The target was a DUF6455 domain-containing protein.

Target sequence: MMQTLGDMREHFLRVVKMSGACGVNLSAALDEGQIDAPEYADMVTRCRGCAQVGKCDKLLATRPVLPEAPAYCENRDEFAQLRDVQAV

Starting nanobody, numbered sequentially along the chain: QVQLVESGGGLVQAGGSLRLSCAASGISGPIYYMAWYRQDPGKQRALVARIDFKGITDYDDSVKGRFTISRDNAKNTVHLQMNSLKPEDTAVYYCNAERLGGRYEYWGQGTQVTVSS

Predicted starting complex, target first:
């Protein structure tokens, strides 16, 4: 069964917003080689496959700072790991 | 292309020590998990030790207290200090790296460790 991916721009913004809420600066991550462009593109593509966009949007509208990404976020491990990298 | 290159294997008498090293190339920037696995003849590779970017370690019970994993984050290198070696530690040892999020996994070619009685 083929799933339709969500809108590219909407999910790019969700990735940036969620990472920022989790204490990650994705712009710095790219600039400093903590991720590369293909890895960043993969993060956006995983987000475009998310079935929980309503929960994500509501969460981000009400909580600008999170201790961690929600369990449904396909990028939660990436955000946690990038936070660890950026904390040093 | 990403390459992991192991070194430091060899032949050693029981009770002896070896230090394995692994250098990652072809990745600019950090690797979140680095690990050593070993493979006995006829078996699947088994985790020996793993270390995350923050230095938090996990060891197989059979090597705790004898082996120490360490890493240099700036160089993307990982080491396994193997003390009090036993004949049952004889295996091919493989370096393993996971760059981000449980994705982008890489393996070295392996280095033989042989512990004689």
């Amino acid at each position: 069964m083929m799933q339709t991916l969500g809108d590219m721009r909407e999910h790019f913004l969700r990735v940036v917003k969620m990472s920022g809420a989790c204490g990650v600066n994705l712009s710095a991550a790219l600039d400093e080689g903590q991720i590369d462009a293909p890895e960043y593109a993969d993060m956006v593509t995983r987000c475009r496959g998310c079935a929980q966009v309503g929960k994500c949007d509501k969460l981000l509208a009400t909580r600008p700072v999170l201790p961690e990404a929600p369990a449904y976020c396909e990028n939660r491990d990436e955000f946690a790991q990038l936070r660890d990298v950026q904390a040093v | 292309q990403v390459q992991l290159v192991e070194s430091g294997g060899g032949l050693v008498q029981a009770g002896g020590s070896l230090r394995l090293s692994c250098a990652a190339s072809g990745i600019s920037g950090p690797i979140y998990y680095m690990a050593w696995y070993r493979q006995d003849p006829g078996k699947q590779r088994a985790l020996v030790a793993r270390i995350d970017f923050k230095g938090i370690t996990d060891y197989d019970d059979s090597v705790k207290g004898r082996f120490t994993i360490s890493r240099d984050n700036a160089k993307n290198t990982v080491h396994l200090q193997m003390n009090s070696l036993k004949p049952e530690d004889t295996a091919v040892y493989y370096c393993n790296a996971e760059r981000l999020g449980g994705r982008y996994e890489y393996w070295g070619q392996g280095t033989q460790v042989t512990v004689s009685s």

All structures and binding effects described here were predicted by computation, and none was measured.

## Candidate 1: D52S/F53Y

In the binder's CDR2, Asp52 had no steady contact with the target, while Phe53 packed against target Val85 and Val88. The D52S/F53Y variant was predicted to bind worse than the running best, the starting nanobody. Ser52 made no steady contact either, and Tyr53 touched only Val85. Losing Val88 may have mattered, but so may an indirect effect of Ser52 on the loop.

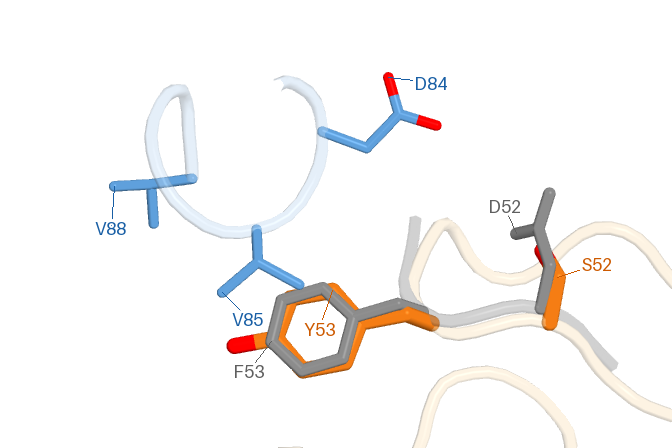
D52S/F53Y near target Asp84, Val85 and Val88, with old side chains in gray, new ones in orange and target residues in blue. Here and below, any dashes link polar atoms that lie close in one sampled model; some don't hold up in repeat predictions, and the text doesn't count them.

## Candidate 2: P30I/K54R

Pro30 in CDR1 rested on target Gln34 and Val85, and Lys54 in CDR2 formed a salt bridge with target Asp84. Introducing P30I/K54R improved predicted binding, and this became the running best.

Arg54 kept the salt bridge. Ile30 kept the packing and added a backbone-to-backbone hydrogen bond with Gln34, plausibly because isoleucine has the amide hydrogen that proline lacks. Elsewhere, binder Ser28 and Arg99 engaged target Asp36, Arg99 released the backbone of Gly33 and Gln34, and binder Leu100 shifted from Glu78 to Gln81. The gain could not be assigned to either replacement alone.

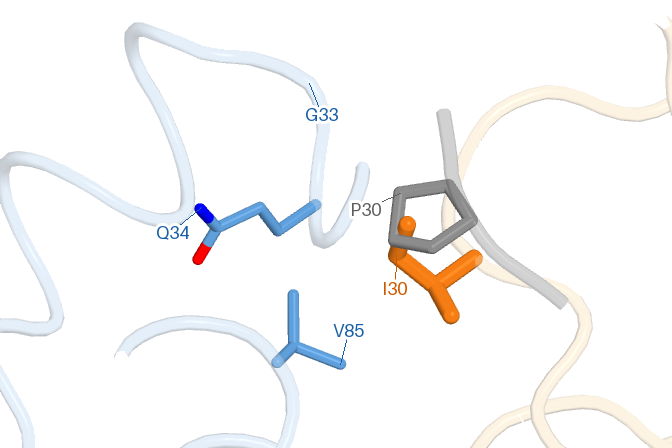
P30I beside target Gly33, Gln34 and Val85.

## Candidate 3: R99K

Arg99 in CDR3 formed salt bridges with target Asp36 and Glu39 and also packed against Glu39. Applied to this binder, R99K yielded a tighter modelled binder and became the running best. Lys99 retained the salt bridges without the packing. The contacts did not explain the gain, though lysine's compact charged tip may have fitted more easily between the acidic side chains.

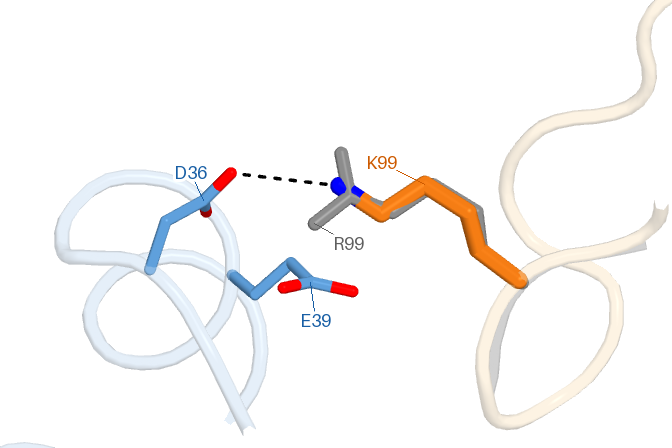
R99K with target Asp36 and Glu39.

## Candidate 4: G101H/R103Y

In CDR3, the Gly101 backbone hydrogen-bonded to target Gln81. Binder Arg103 formed a salt bridge with Glu78, hydrogen-bonded to the Glu74 backbone and lay against Arg46 despite their like charges. For G101H/R103Y, predicted affinity was far lower than for the running best.

His101 kept the Gln81 bond and added packing and a hydrogen bond with Asp77. Tyr103 packed on Arg46 and Glu78 but lost the salt bridge and the Glu74 bond, while binder Leu100 slipped off Leu82. Removing the charge repulsion apparently did not offset these losses or the added bulk at position 101.

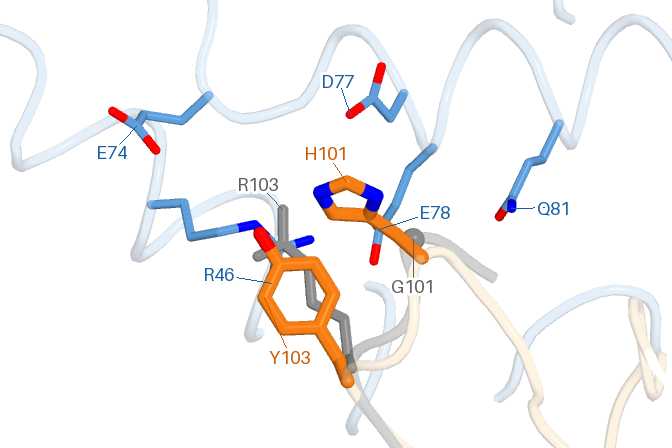
G101H/R103Y among target Arg46, Glu74, Asp77, Glu78 and Gln81.

## Candidate 5: G101N

Binder Gly101, which held target Gln81 through its backbone, was now replaced on its own. In the predictions, G101N performed worse than the running best. Asn101 preserved that bond, packed against Asp77 and Glu78, and hydrogen-bonded to Glu78. Since extra contacts brought no benefit, glycine's small size or backbone freedom was probably what suited this loop.

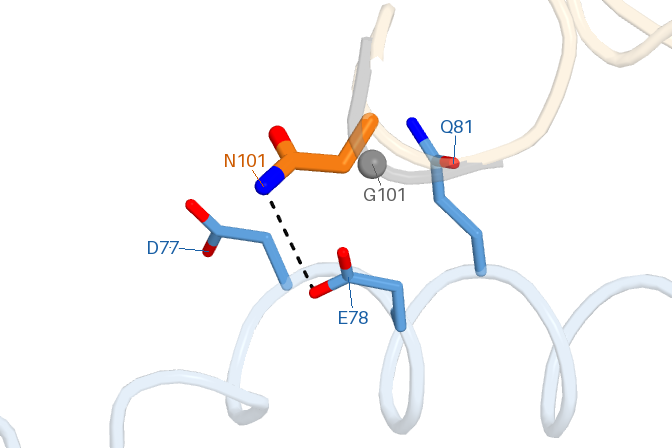
G101N next to target Asp77, Glu78 and Gln81.

## Candidate 6: L100F/R103Y

Leu100 in CDR3 packed against target Gln81 and Leu82, while binder Arg103 contacted Arg46, Glu74 and Glu78. The L100F/R103Y variant was a far worse predicted binder than the running best.

Phe100 extended the packing to Ile35 and Glu78. Tyr103 packed on Arg46 and Glu78 and hydrogen-bonded to Glu74, but its salt bridge was gone, as was that between binder Arg54 and Asp84. Both candidates containing R103Y fared badly, suggesting that the positive charge mattered, although neither isolated it.

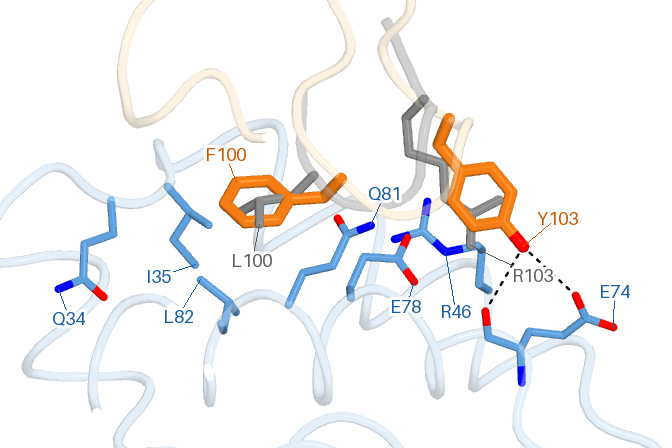
L100F/R103Y with target Gln34, Ile35, Arg46, Glu74, Glu78, Gln81 and Leu82.

## Candidate 7: Y33L/F53M

Tyr33 in CDR1 only grazed target Gln81, whereas binder Phe53 covered Val85 and Val88. Introducing Y33L/F53M brought a steep decline in computed binding. Leu33 had no lasting contact, and Met53 scarcely reached Val85. A flexible chain may have covered the valines less well than a flat ring, and Tyr33 may also have supported the binder's loops.

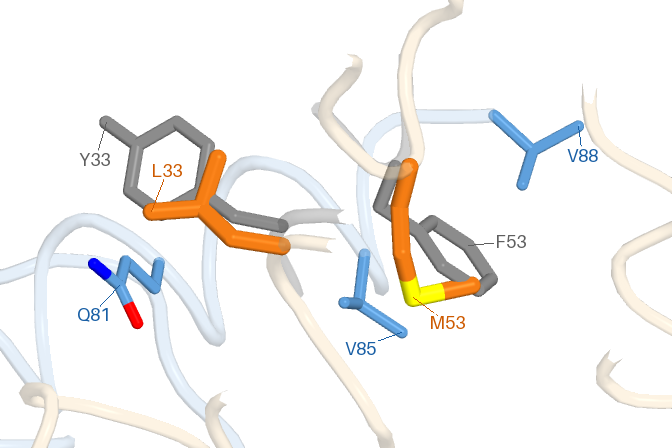
Y33L/F53M near target Gln81, Val85 and Val88.

## Candidate 8: Y32M/R103G

Tyr32 in CDR1 lay against target Gln81, Asp84 and Val85 and hydrogen-bonded to Asp84; binder Arg103 paired with Glu78. Y32M/R103G yielded a far looser predicted binder than the running best. The complex could not be modelled reliably, so its contacts were unknown. Removing an aromatic ring and a charged side chain together may have left too little to anchor it.

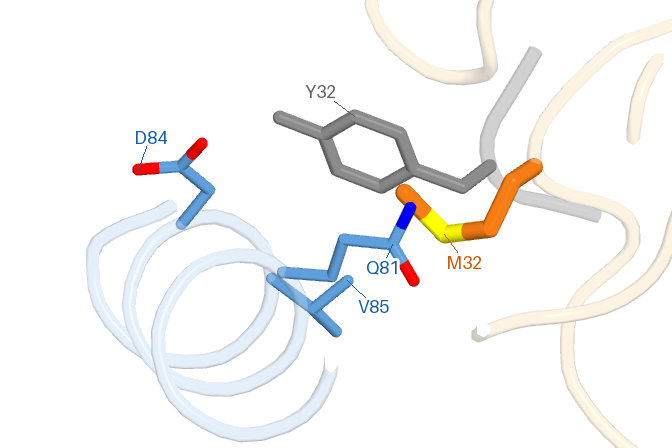
Y32M with target Gln81, Asp84 and Val85.

## Candidate 9: L100N

Binder Leu100 provided nonpolar packing against target Gln81 and Leu82. With L100N, expected affinity was lower than for the running best. Asn100 traded that packing for hydrogen bonds to Glu39 and, through its backbone, Gln81. Binder Arg103 gained a salt bridge with Glu74, but Lys99 lost its bridge to Asp36. A polar amide was probably a poor substitute for leucine beside hydrophobic Leu82.

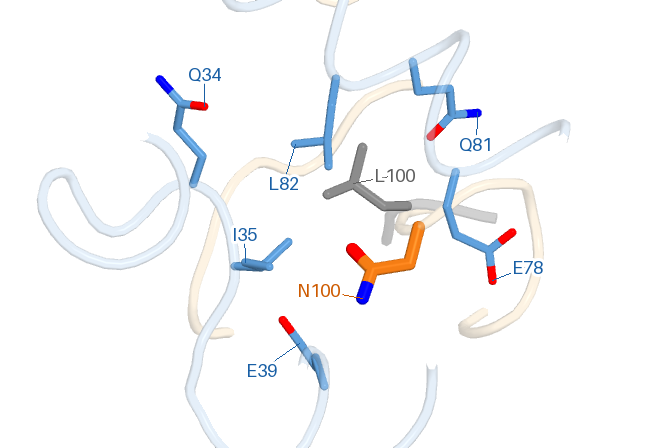
L100N among target Gln34, Ile35, Glu39, Glu78, Gln81 and Leu82.

## Candidate 10: S28R/I30V

In CDR1, Ser28 touched and hydrogen-bonded to target Asp36, while Ile30 packed on Gln34 and Val85 and made its backbone bond with Gln34. The S28R/I30V variant performed on par with the running best in the predictions and was not carried forward. Val30 reproduced isoleucine's contacts. Arg28 touched Asp36 without a hydrogen bond or salt bridge. These positions seemed tolerant, unless opposing effects cancelled.

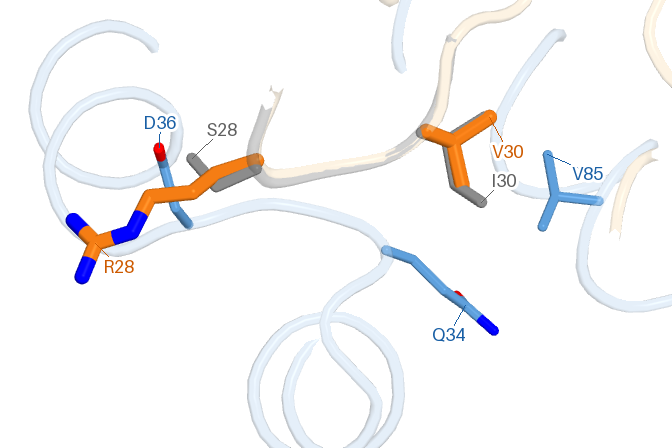
S28R/I30V beside target Gln34, Asp36 and Val85.

## Candidate 11: L100R

The binder's Leu100, seated against target Gln81 and Leu82, was changed to arginine. The L100R variant was predicted to bind far worse than the running best. Arg100 formed a salt bridge with Glu39, hydrogen-bonded to the Gln34 backbone and packed on Ile35 and Leu82, leaving Gln81. Placing a charge against hydrophobic residues likely cost more than those bonds returned, especially with binder Lys99 already pairing with Glu39.

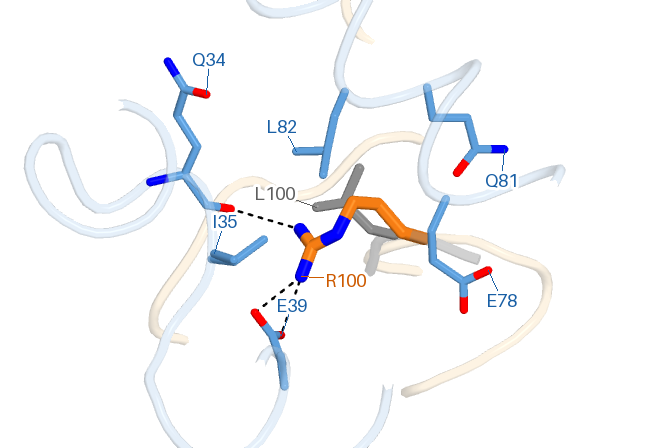
L100R among target Gln34, Ile35, Glu39, Glu78, Gln81 and Leu82.

## Candidate 12: F53H/G101R

Binder Phe53 sat on target Val85 and Val88, and binder Gly101 made its backbone bond to Gln81. Introducing F53H/G101R caused a large drop in predicted binding. No trustworthy binding arrangement emerged. A more polar ring over the valines, a long side chain in place of glycine, or both could have been responsible.

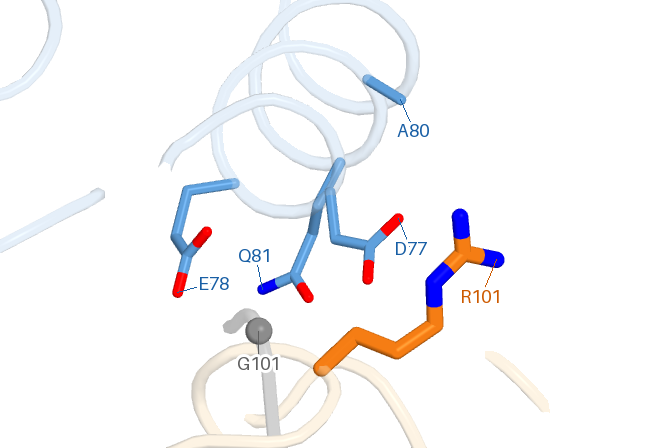
G101R near target Asp77, Glu78, Ala80 and Gln81.

## Candidate 13: F53L/R54E

In CDR2, Phe53 packed on target Val85 and Val88, and Arg54 formed its salt bridge with Asp84. Applied to the running best, F53L/R54E gave a much looser modelled binder. Leu53 only brushed Val85, and Glu54 put a negative charge near Asp84. Reduced packing and the switch from attraction to repulsion may both have contributed.

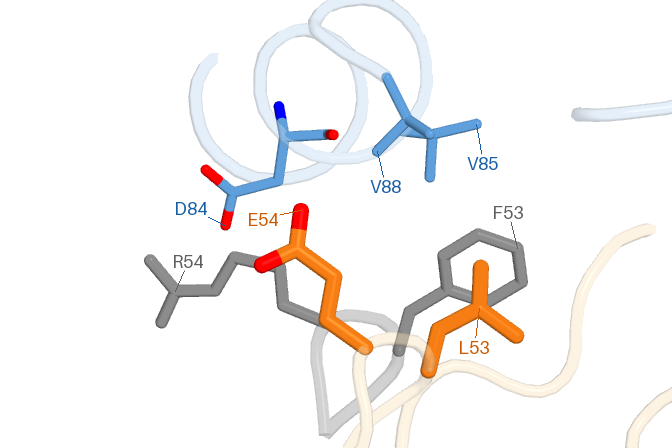
F53L/R54E facing target Asp84, Val85 and Val88.

## Candidate 14: Y32E/R54H

Binder Tyr32 and Arg54 both held target Asp84, by a hydrogen bond and a salt bridge respectively, and Tyr32 also packed on Gln81 and Val85. For Y32E/R54H, computed affinity was far below that of the running best.

The binder shifted on the target. Glu32 ended up near the like-charged Asp77, His54 made only glancing contact with Gln81 and Asp84, and binder Ser28 and Ile30 lost their hydrogen bonds to Asp36 and Gln34. The shared grip on Asp84 had probably helped keep the binder in position.

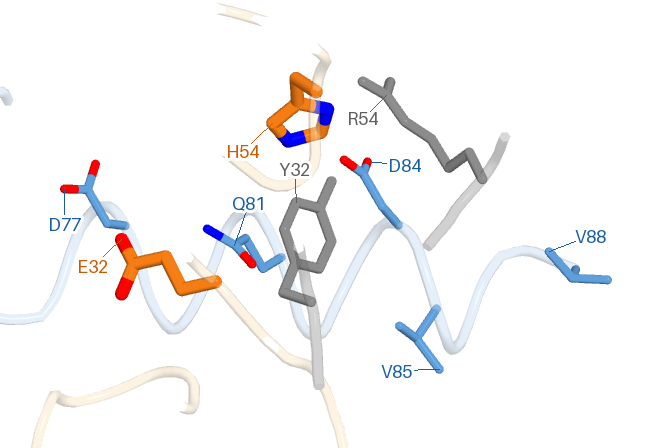
Y32E/R54H with target Asp77, Gln81, Asp84, Val85 and Val88.

## Candidate 15: R54I

Binder Arg54, which packed against target Asp84 and paired with its charge, was replaced alone. In the predictions, R54I performed far worse than the running best. Ile54 packed against Val88 instead and made no salt bridge. This isolated change suggested that a positive charge facing Asp84 was worth much more than added hydrophobic contact, consistent with the glutamate and histidine variants.

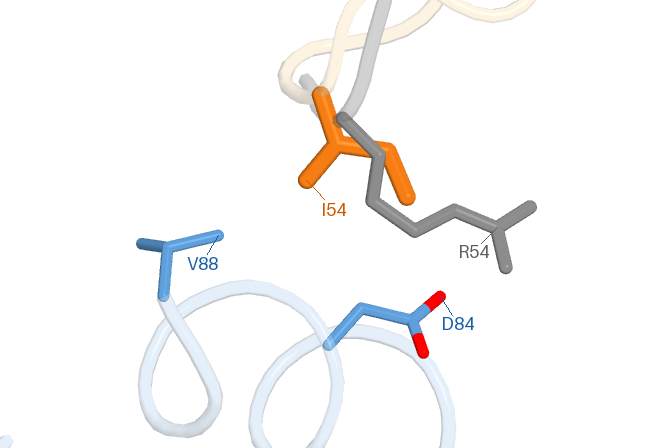
R54I near target Asp84 and Val88.

## Candidate 16: F53Y

Binder Phe53, lying on target Val85 and Val88, was changed to tyrosine with Asp52 left intact. The F53Y variant was predicted to bind about as well as the running best, which was retained. Tyr53 covered the same valines, so the added hydroxyl appeared to be tolerated. This pointed toward D52S as the problem in the first candidate, although the two backgrounds differed.

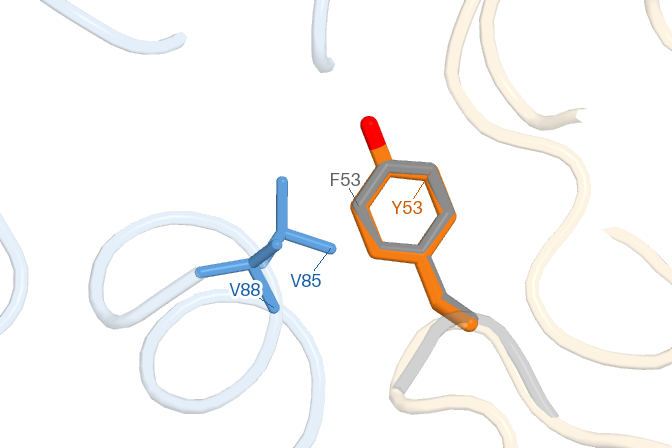
F53Y against target Val85 and Val88.

## The resulting design

The overall best carried P30I/K54R/R99K. It was predicted to bind far better than the starting nanobody, with a confidently modelled interface.

Final sequence: QVQLVESGGGLVQAGGSLRLSCAASGISGIIYYMAWYRQDPGKQRALVARIDFRGITDYDDSVKGRFTISRDNAKNTVHLQMNSLKPEDTAVYYCNAEKLGGRYEYWGQGTQVTVSS

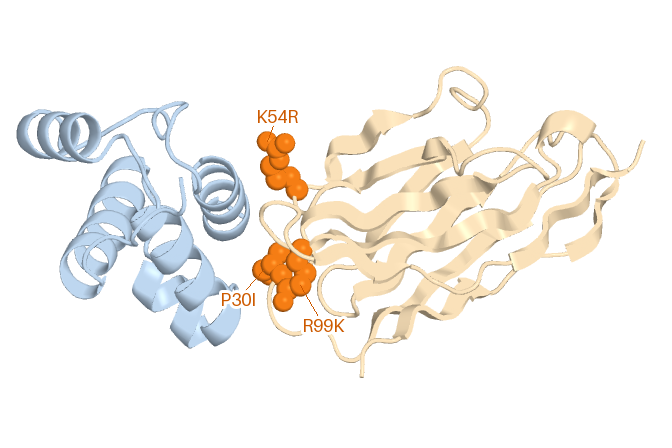
The final complex, with the target in pale blue, the binder in pale orange and side chains that differ from the start as orange spheres.

## What this target wants

The predictions favored positive charges facing the target's acidic residues: binder Arg54 at Asp84, Lys99 at Asp36 and Glu39, and probably Arg103 at Glu78, despite nearby Arg46. They also favored nonpolar packing along the target helix bearing Gln81, Leu82, Val85 and Val88, supplied by binder Tyr32, Leu100 and phenylalanine or tyrosine at position 53. Isoleucine or valine at binder position 30 allowed a backbone bond with Gln34, and glycine suited position 101. Binder Tyr104 hydrogen-bonded to Asp42 but was never varied.

The predictions argued against losing the positive charge at binder position 54, putting polar or charged side chains at 100, or adding a side chain at 101. Less certainly, because the replacements came in pairs, they disfavored removing the aromatic rings at 32 and 53 or placing acidic residues near target Asp77 and Asp84. Extra contacts alone were a poor guide, since several variants gained them while losing predicted affinity.